# Side-chain swaps in a nanobody against ApaG

The target is the protein ApaG from Pseudomonadota, or possibly one domain of it. All structures and outcomes here come from computation, not from measurements of binding.

Target sequence: MTTNLIHVSVKTSYITAQSQPVEQRYVYSYTITIANQGDEPAQLISRHWRITDANEKLQEVRGTGVVGEQPVIAPGKSYTYTSGVILETETGIMEGSYQMRSESGIEFDAPIPAFALVPPHAVH

Starting nanobody (VHH): QLQLVESGGGLVQAGGSLRLSCTASGSVLLQGWFRQGPGKEREFVASIYVGDGSAYYADSVKGRFTISRDNAKNTLYLQMNSLKSEDTAVYYCAAARGINFDNLVWGKGTRVTVSS

Folding the sequences together gives this model.
Amino acid sequence: MTTNLIHVSVKTSYITAQSQPVEQRYVYSYTITIANQGDEPAQLISRHWRITDANEKLQEVRGTGVVGEQPVIAPGKSYTYTSGVILETETGIMEGSYQMRSESGIEFDAPIPAFALVPPHAVH
Amino acid sequence: QLQLVESGGGLVQAGGSLRLSCTASGSVLLQGWFRQGPGKEREFVASIYVGDGSAYYADSVKGRFTISRDNAKNTLYLQMNSLKSEDTAVYYCAAARGINFDNLVWGKGTRVTVSS
């Protein structure tokens, strides 16, 4: 019996130098680690994001791969990438899933737990 | 599909200058330059927002490199001055079309070699 178990963790950072609050532009980076805790290789095929800003405006993004790659992640290994997002509000939330395919051909979603996008001085 | 075509690479003596160009075939929100030196990982060099021209630079090139755009020609430039041997790399143009940067569009790269 094979086990497909993908753990997703996220670190975010507010990018002050690329943000312009007076123009309603707030830029964040996020670094994602995708860990294969299962027992067979799994390939990342595509991603689905739900990006919600402080005005509750939802934008959905779908696309093939991440950062130009569809990595195959071996059991016990991980894949890490850094990317970014632009919000019209100071804060927001991202969540979603990766569409994965195991070496045995099983297709499954790896959930990306919701995470906040907040600048360093907005925590109150 | 958005395509990016770089040009302007070549061989240059240390202390010299070179200007790279990157023409985009369609609308972009943000463009930038990355580079990959021999045996090194690809690293960020500079970026510019198309709308307001705001620019951001890696510390290693700040003061020596200038990023700019000609919006009428949809062309990104990187003016590289005071070049050093450690600037030797393949330089890649990259672009974001929307608010999520997971699928940056990349050019094929242009080689810059700085000789001592």
């Amino acid at each position: 019996m094979t086990t497909n178990l993908i753990h997703v963790s996220v670190k975010t950072s507010y990018i002050t130098a690329q943000s312009q609050p007076v123009e309603q532009r707030y830029v964040y980076s996020y670094t994602i680690t995708i860990a294969n805790q299962g027992d067979e290789p799994a390939q990342l095929i595509s991603r689905h994001w739900r990006i919600t800003d402080a005005n509750e405006k939802l934008q959905e993004v779908r696309g093939t791969g991440v950062v130009g790659e569809q990595p195959v992640i071996a059991p016990g290994k991980s894949y890490t990438y850094t990317s970014g997002v632009i919000l019209e509000t100071e804060t927001g939330i991202m969540e979603g899933s990766y569409q994965m395919r195991s070496e045995s051909g099983i297709e499954f979603d790896a959930p990306i737990p919701a995470f906040a996008l907040v600048p360093p001085h907005a925590v109150h | 599909q958005l395509q990016l075509v770089e040009s302007g690479g070549g061989l240059v003596q240390a202390g010299g200058s070179l200007r790279l160009s990157c023409t985009a075939s369609g609308s972009v929100l943000l463009q930038g330059w990355f580079r990959q030196g021999p045996g090194k990982e690809r690293e960020f060099v500079a970026s510019i927002y198309v709308g307001d021209g705001s620019a951001y630079y890696a510390d290693s090139v700040k003061g020596r490199f200038t990023i700019s755009r000609d919006n009428a020609k949809n062309t990104l430039y990187l003016q590289m001055n005071s070049l050093k041997s450690e600037d030797t790399a393949v330089y890649y143009c990259a672009a974001a079309r929307g608010i999520n940067f997971d699928n940056l569009v990349w050019g094929k790269g242009t080689r810059v070699t700085v000789s001592s």

Numbering runs sequentially along each chain, without an antibody scheme. In the starting model, binder I99, F101 and D102 form backbone hydrogen bonds with target I86, G84 and V67, respectively, while binder N100, D102 and N103 gather around target R47. Elsewhere, binder L29 and Y49 rest on target I86, binder Y49 and D52 meet target R25, and binder S47 and Y56 touch the helical turn around target Q18.

Every swap is in the binder. Each variant is built from and compared with the parent sequence, meaning the best design so far.

## 1. N103D

In the N103D variant, predicted binding is stronger than in the parent sequence. Binder N103 hydrogen-bonds to target R47 and the backbone of target T64. Aspartate trades these bonds for a salt bridge with R47, and binder Y56 gains a hydrogen bond to target Q20. A negative charge of similar shape probably suits the arginine better. N103D is carried forward.

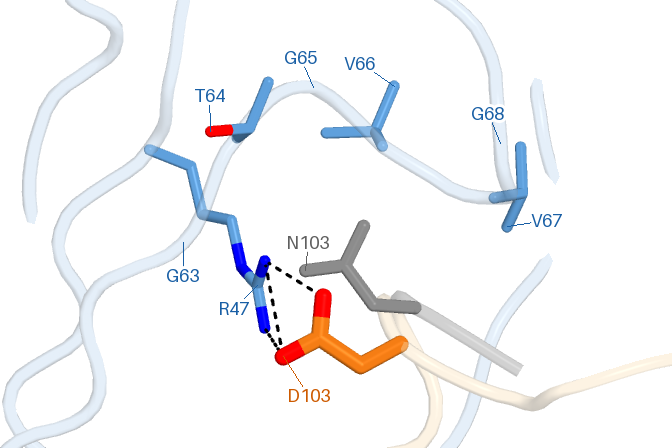
N103D near target R47, T64 and V67, with the old side chain gray, the new one orange and target residues blue. Only one of the repeated predictions is pictured each time, with dashes for its possible hydrogen bonds; the discussion ignores those that don't recur across predictions.

## 2. A96L

The binder is changed by A96L, and a large loss of predicted binding follows. Binder A96 has no steady target contact, and the variant cannot be placed reliably, so contacts do not explain the loss. Leucine may crowd the base of the binding loop.

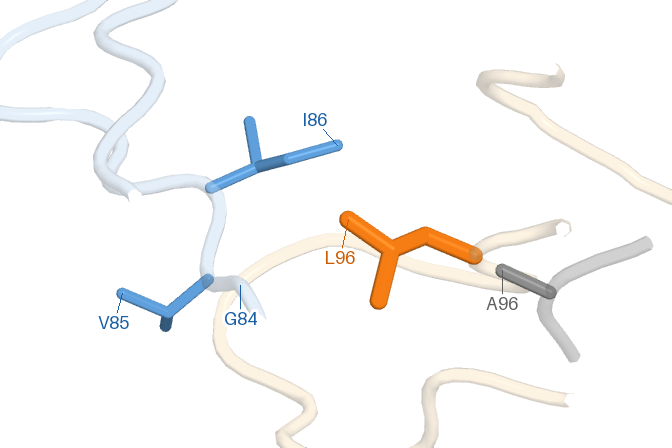
A96L with target G84, V85 and I86.

## 3. D102Q

With D102Q, the modelled association deteriorates sharply. Binder D102 hydrogen-bonds to target Y30, W49 and S83 and forms a salt bridge with target R47. The variant has no dependable pose, but a longer, neutral glutamine probably cannot sustain that network.

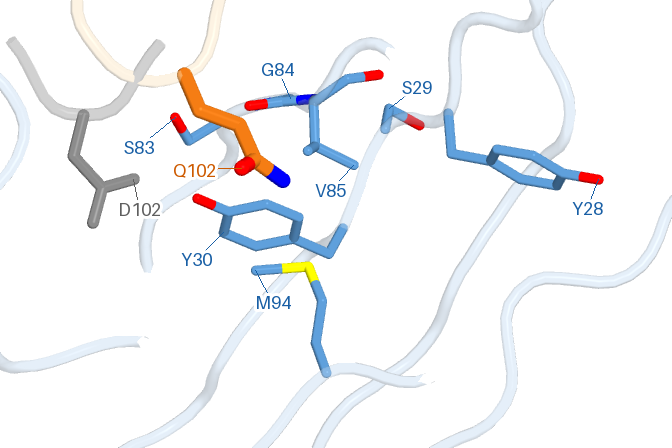
D102Q, laid onto the parent's pose, with target Y30, S83 and M94.

## 4. S54A, I99G, D102E

In the variant with S54A, I99G and D102E, computed binding is far weaker. Alanine lacks the hydroxyl of binder S54, which hydrogen-bonds to target Q20. Glycine removes the side chain lying against target Q59 and I86, and glutamate lengthens the acid facing target R47. The pose is uncertain, and no single swap can be blamed.

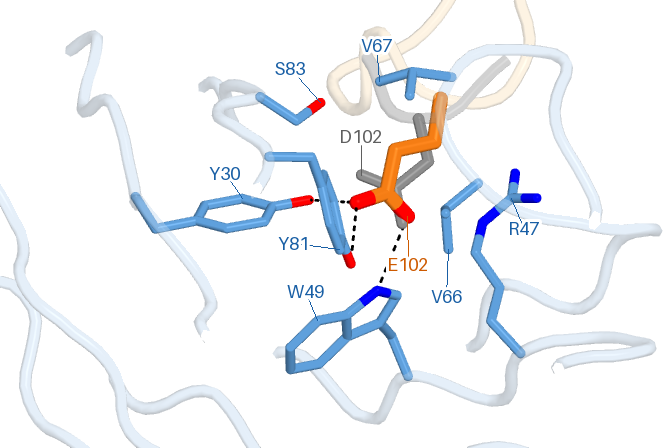
D102E among target Y30, R47, W49 and S83.

## 5. I99W

The swap I99W brings a severe impairment of predicted binding. Binder I99 fits against target Q59 and I86 while pairing with the I86 backbone. No trustworthy placement emerges with tryptophan, whose ring may be too bulky to let the backbones meet.

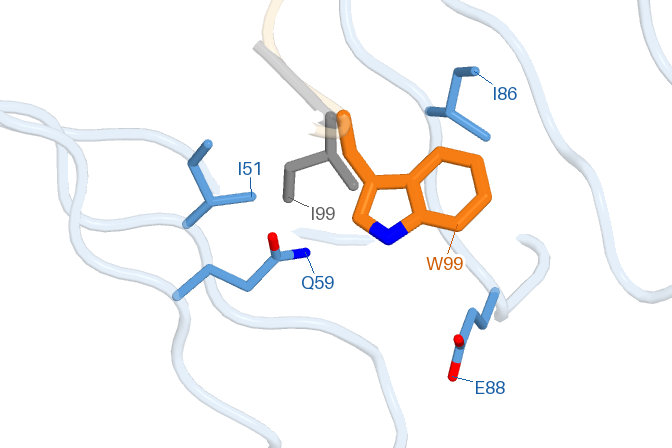
I99W beside target I51, Q59 and I86.

## 6. Y49F, S54A, I99G

With Y49F, S54A and I99G, the association is predicted to deteriorate greatly. Binder F49 still rests on target R25 and I86. Binder A54 loses the hydrogen bond to target Q20 and only grazes it, while G99 keeps the backbone bond to target I86 but loses the packing.

Binder D52 no longer sits near the like-charged target E23, which evidently does not compensate. Lost packing and a more flexible loop are plausible causes, though the swaps are not separated.

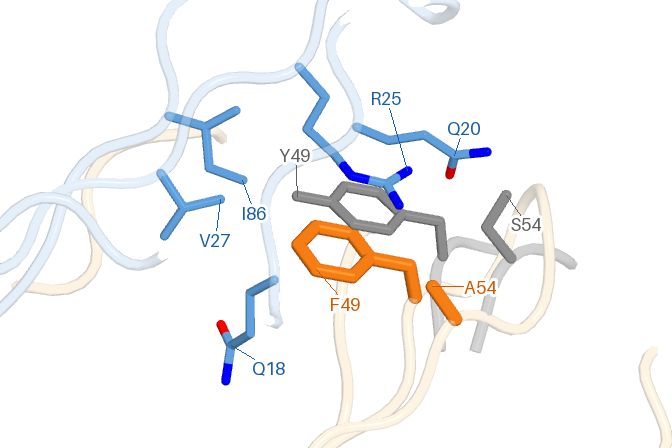
Y49F and S54A with target Q20, R25 and I86.

## 7. D102H

In the D102H variant, the bond with the target is expected to be far weaker. The model settles on no clear pose. A mostly neutral ring is probably a poor substitute for the compact carboxylate held among target Y30, R47, W49 and S83.

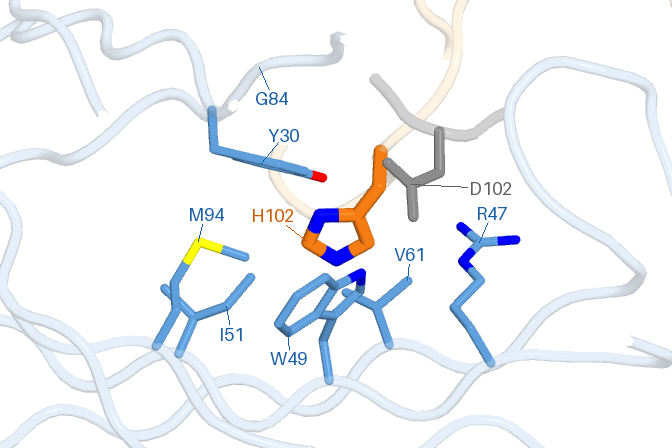
D102H, superimposed on the parent's pose, with target Y30, R47 and W49.

## 8. Y49F, I99G, D102E

The binder receives Y49F, I99G and D102E, and computed binding falls steeply. The swaps remove a hydroxyl from the ring near target R25, strip the side chain beside target Q59 and I86, and extend the acid facing target R47. Without a reliable pose, their separate effects remain unknown.

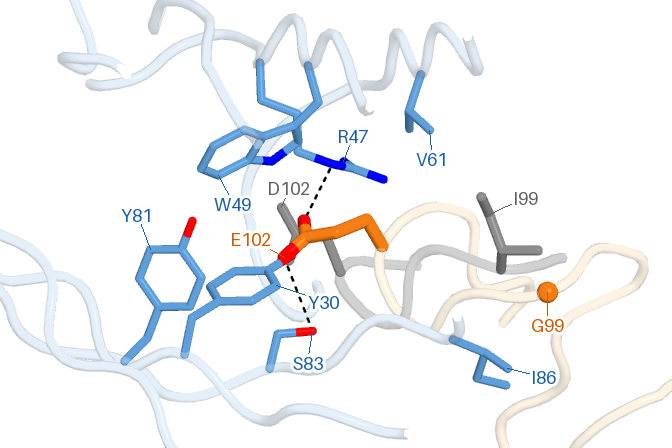
D102E and I99G with target Y30, R47, W49 and I86.

## 9. Y56W, I99Y, F101Y

With Y56W, I99Y and F101Y, the modelled association becomes much poorer. In the parent sequence, binder Y56 hydrogen-bonds to target Q20 and R25, while binder I99 and F101 both lean on target I86. All three side chains grow, so crowding is possible, but the new contacts are unresolved.

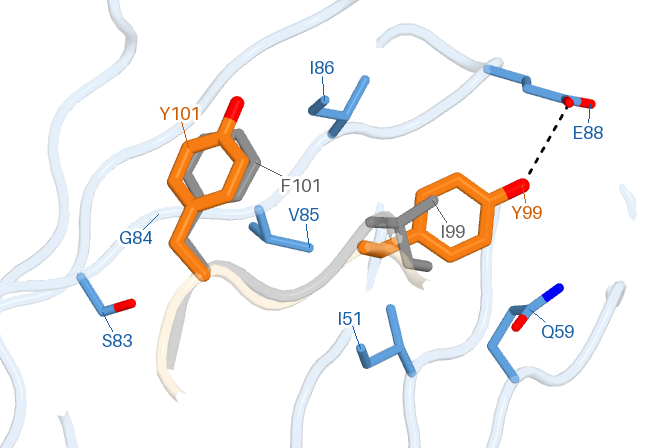
F101Y and I99Y near target Q59, G84 and I86.

## 10. Y56Q, D102E, D103T

In the variant with Y56Q, D102E and D103T, predicted binding is much weaker, with no credible pose. The binder gives up a ring against target A17 and Q20, and both acids paired with target R47 are altered. Every variant containing D102E fares badly, suggesting that length matters as well as charge, although that swap is never made alone.

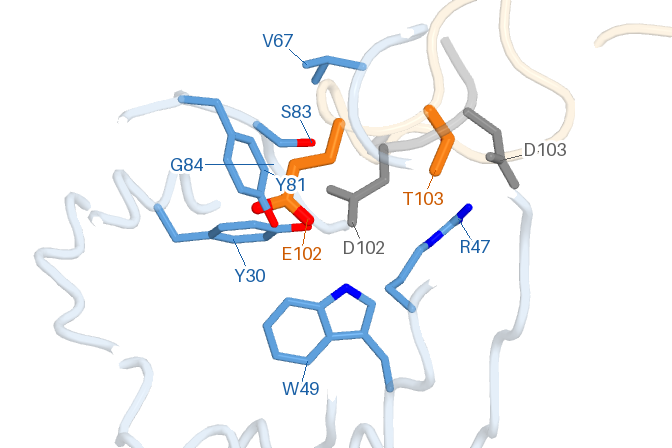
D102E and D103T, laid onto the parent's pose, with target Y30, R47 and W49.

## 11. L30E

The binder is changed by L30E, and modelled binding is heavily impaired. Binder L30 makes no persistent target contact and the variant's placement is unclear, so the contacts offer no explanation. A charge here might disturb the nanobody's own loop packing.

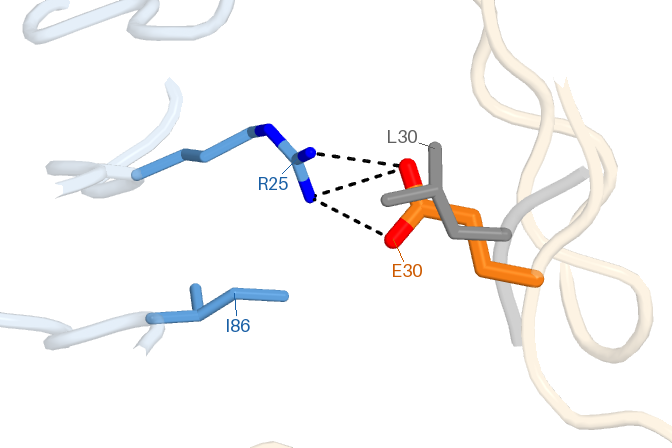
L30E with target R25 and I86.

## 12. L29F, Y49F, F101L

With L29F, Y49F and F101L, the predicted association improves. The pose shifts: where binder L29 only brushes target I86, F29 nestles against target Q18, R25, V27 and I86. The ring at binder position 49 leaves R25 and I86 for target S29, T82 and S83. Binder L101 keeps the backbone bonds to target S83 and G84 and still covers G84 and I86.

Binder F34 and F44 now reach target E69, and the backbone of binder G51 bonds to target Q18. Binder D52 loses both its salt bridge with target R25 and its proximity to target E23, and binder Y56 loses its hydrogen bond to target Q20. Broader aromatic packing plausibly outweighs the lost bonds. All three swaps are carried forward.

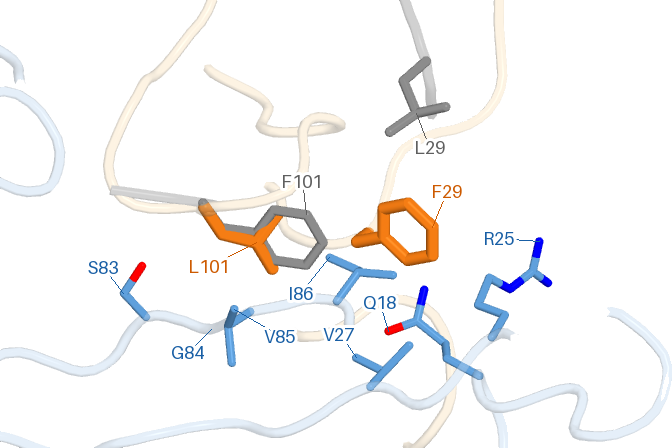
F101L and L29F with target Q18, R25, V27, G84 and I86.

## 13. G51I, I99F, N100K

In the variant with G51I, I99F and N100K, computed binding is far weaker than in the new parent sequence. There, binder G51 bonds to target Q18, I99 touches target I51 and Q59, and N100 hydrogen-bonds to target Y30 and R47. Added bulk or a positive lysine near R47 could be responsible, but no firm pose distinguishes them.

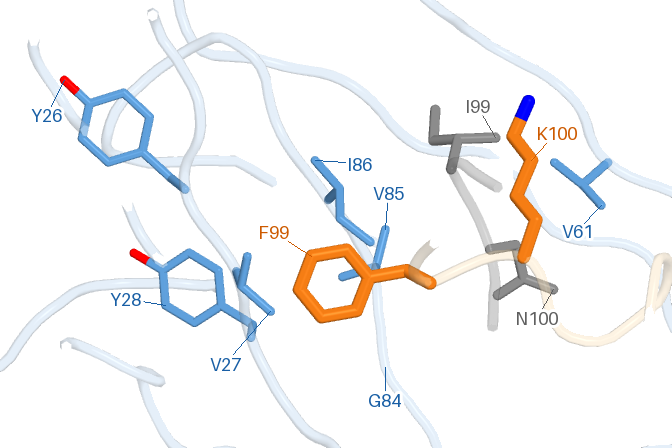
I99F and N100K, overlaid on the parent's pose, with target V27, V61 and I86.

## 14. D102T

The swap D102T produces a major loss of predicted binding. The variant's position is uncertain. Threonine can hydrogen-bond, but it has no charge for target R47 and probably cannot span target Y30, W49 and S83 as aspartate does.

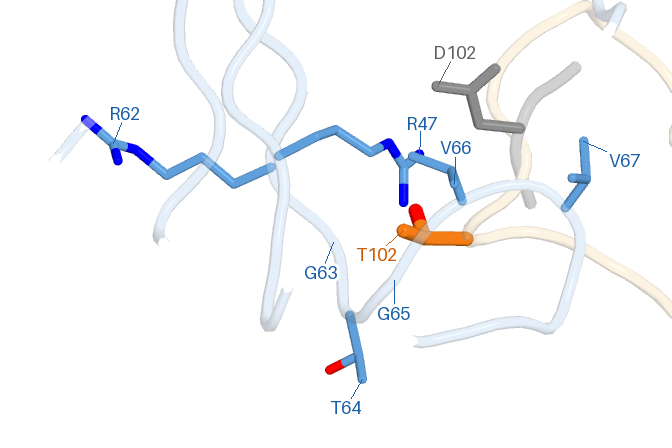
D102T, laid onto the parent's pose, with target R47, T64 and V67.

## 15. V50A, G51D, L101F

With V50A, G51D and L101F, the modelled association deteriorates. Binder positions 50 and 51 lose a light touch and a backbone hydrogen bond, respectively, to target Q18, while F101 retains leucine's contacts. The pose shifts, taking binder F29 off target Q18, R25 and V27 and returning binder F49 and D52 to target R25. Losing the hold on Q18 may undo the newer arrangement.

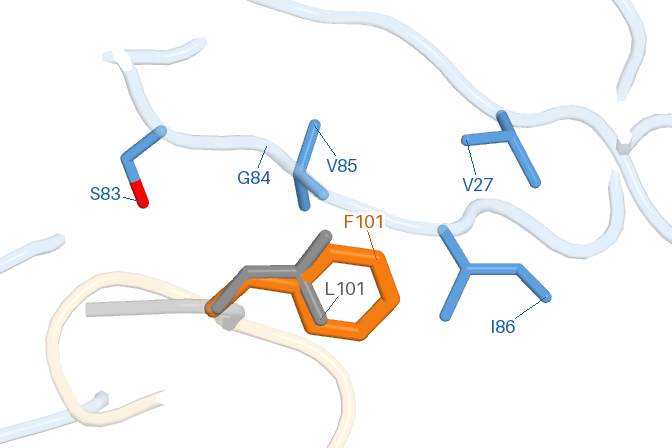
L101F beside target V27, G84 and I86.

## 16. L101F

In the variant with L101F alone, predicted binding is stronger. Binder F101 keeps the backbone bonds and extends its packing from target G84 and I86 to V27 and S83. Binder D102 gains contact with target V66, while I99 loses contact with target I51.

The flat ring seems to cover this strand surface better than leucine. This points to V50A, G51D or both as the liability in variant 15, and suggests that variant 12 gains despite F101L. L101F joins the parent sequence.

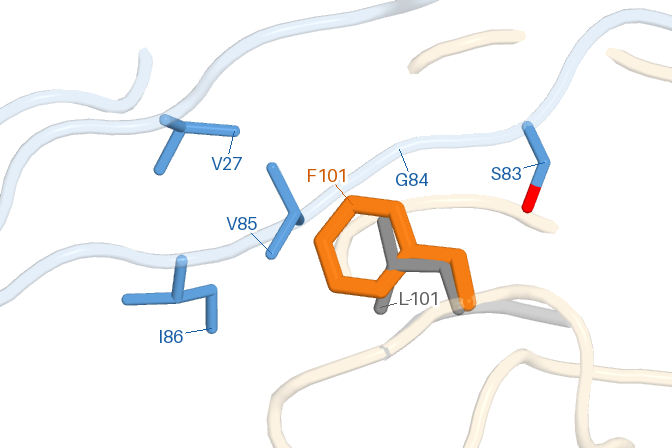
L101F with target V27, S83, G84 and I86.

## 17. N100L

The binder is changed by N100L, and computed binding suffers greatly. Leucine lies against target W49, I51, V61 and V85 but lacks asparagine's hydrogen bonds to target Y30 and R47. The pose shifts, and binder F29 leaves target Q18, R25 and V27. Extra hydrophobic contact apparently cannot replace well-placed polar bonds.

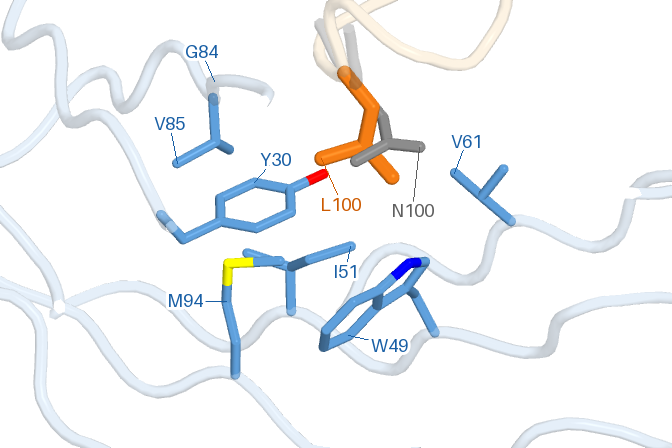
N100L among target Y30, W49, I51, V61 and V85.

## 18. F49Y

With F49Y, the predicted association worsens sharply. The ring moves from target S29, T82 and S83 back to target R25 and I86. Binder D52 and Y56 recover their bonds to target R25 and Q20, but binder F29 loses target Q18, R25 and V27.

The only chemical difference is a hydroxyl, which may fit poorly near target T82 and steer the ring toward the patch that binder F29 occupies.

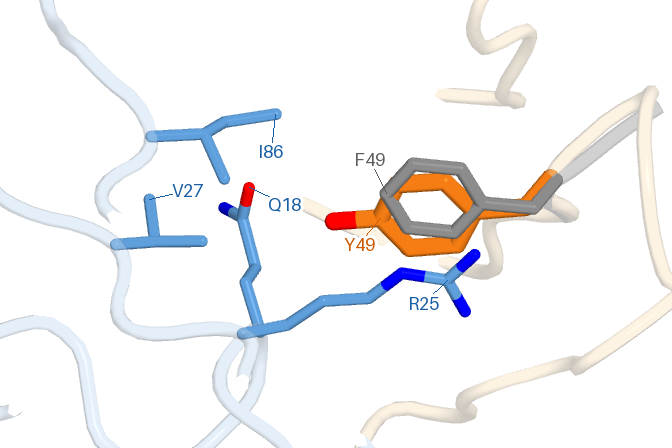
F49Y, with the old binder laid onto the new pose, near target Q18, R25, V27 and I86.

## 19. A96L

In the A96L variant of the current parent sequence, modelled binding is again far weaker. Alanine has no lasting target contact, and leucine yields no convincing pose. The same outcome in two backgrounds suggests a space limit within the binder.

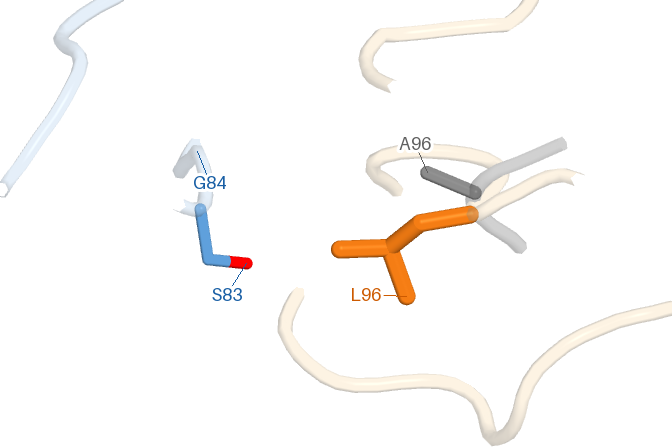
A96L with target S83 and G84.

## The resulting design and what ApaG favors

Variant 16 is the best overall, with a confidently modelled interface and predicted binding far better than the start. Its net swaps are L29F, Y49F and N103D.

Final sequence: QLQLVESGGGLVQAGGSLRLSCTASGSVFLQGWFRQGPGKEREFVASIFVGDGSAYYADSVKGRFTISRDNAKNTLYLQMNSLKSEDTAVYYCAAARGINFDDLVWGKGTRVTVSS

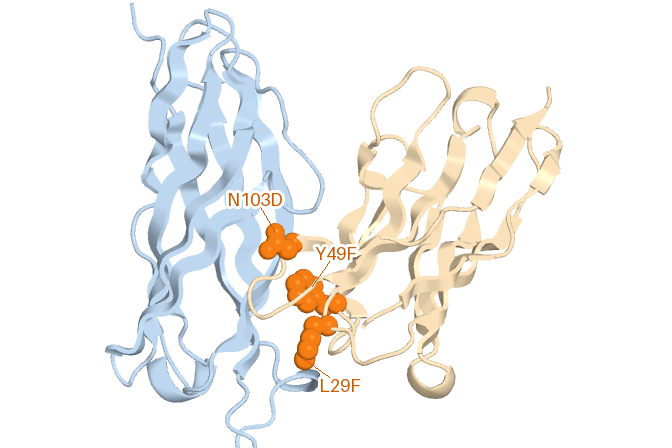
The final complex, with the target pale blue, the binder pale orange and the side chains from L29F, Y49F and N103D as orange spheres.

The predictions favor a binder loop that pairs with the backbone of target V67, G84 and I86 and surrounds target R47 with polar partners. That means aspartate at binder 102 for target Y30, R47, W49 and S83, another aspartate at 103, and asparagine at 100. Beside them, they prefer a medium-sized isoleucine at binder 99 and phenylalanine over leucine at 101.

They also favor phenylalanines at binder 29 and 49, the first against target Q18, R25, V27 and I86 and the second against target S29, T82 and S83. Only position 49 is tested alone, so support for binder F29, like that for keeping V50 and G51 near target Q18, comes from combined swaps.

The predictions argue against replacing binder D102, adding bulk at 96 or 99, placing glutamate at 30 or restoring the hydroxyl at 49. They also disfavor trading the hydrogen bonds of binder N100 for hydrophobic packing.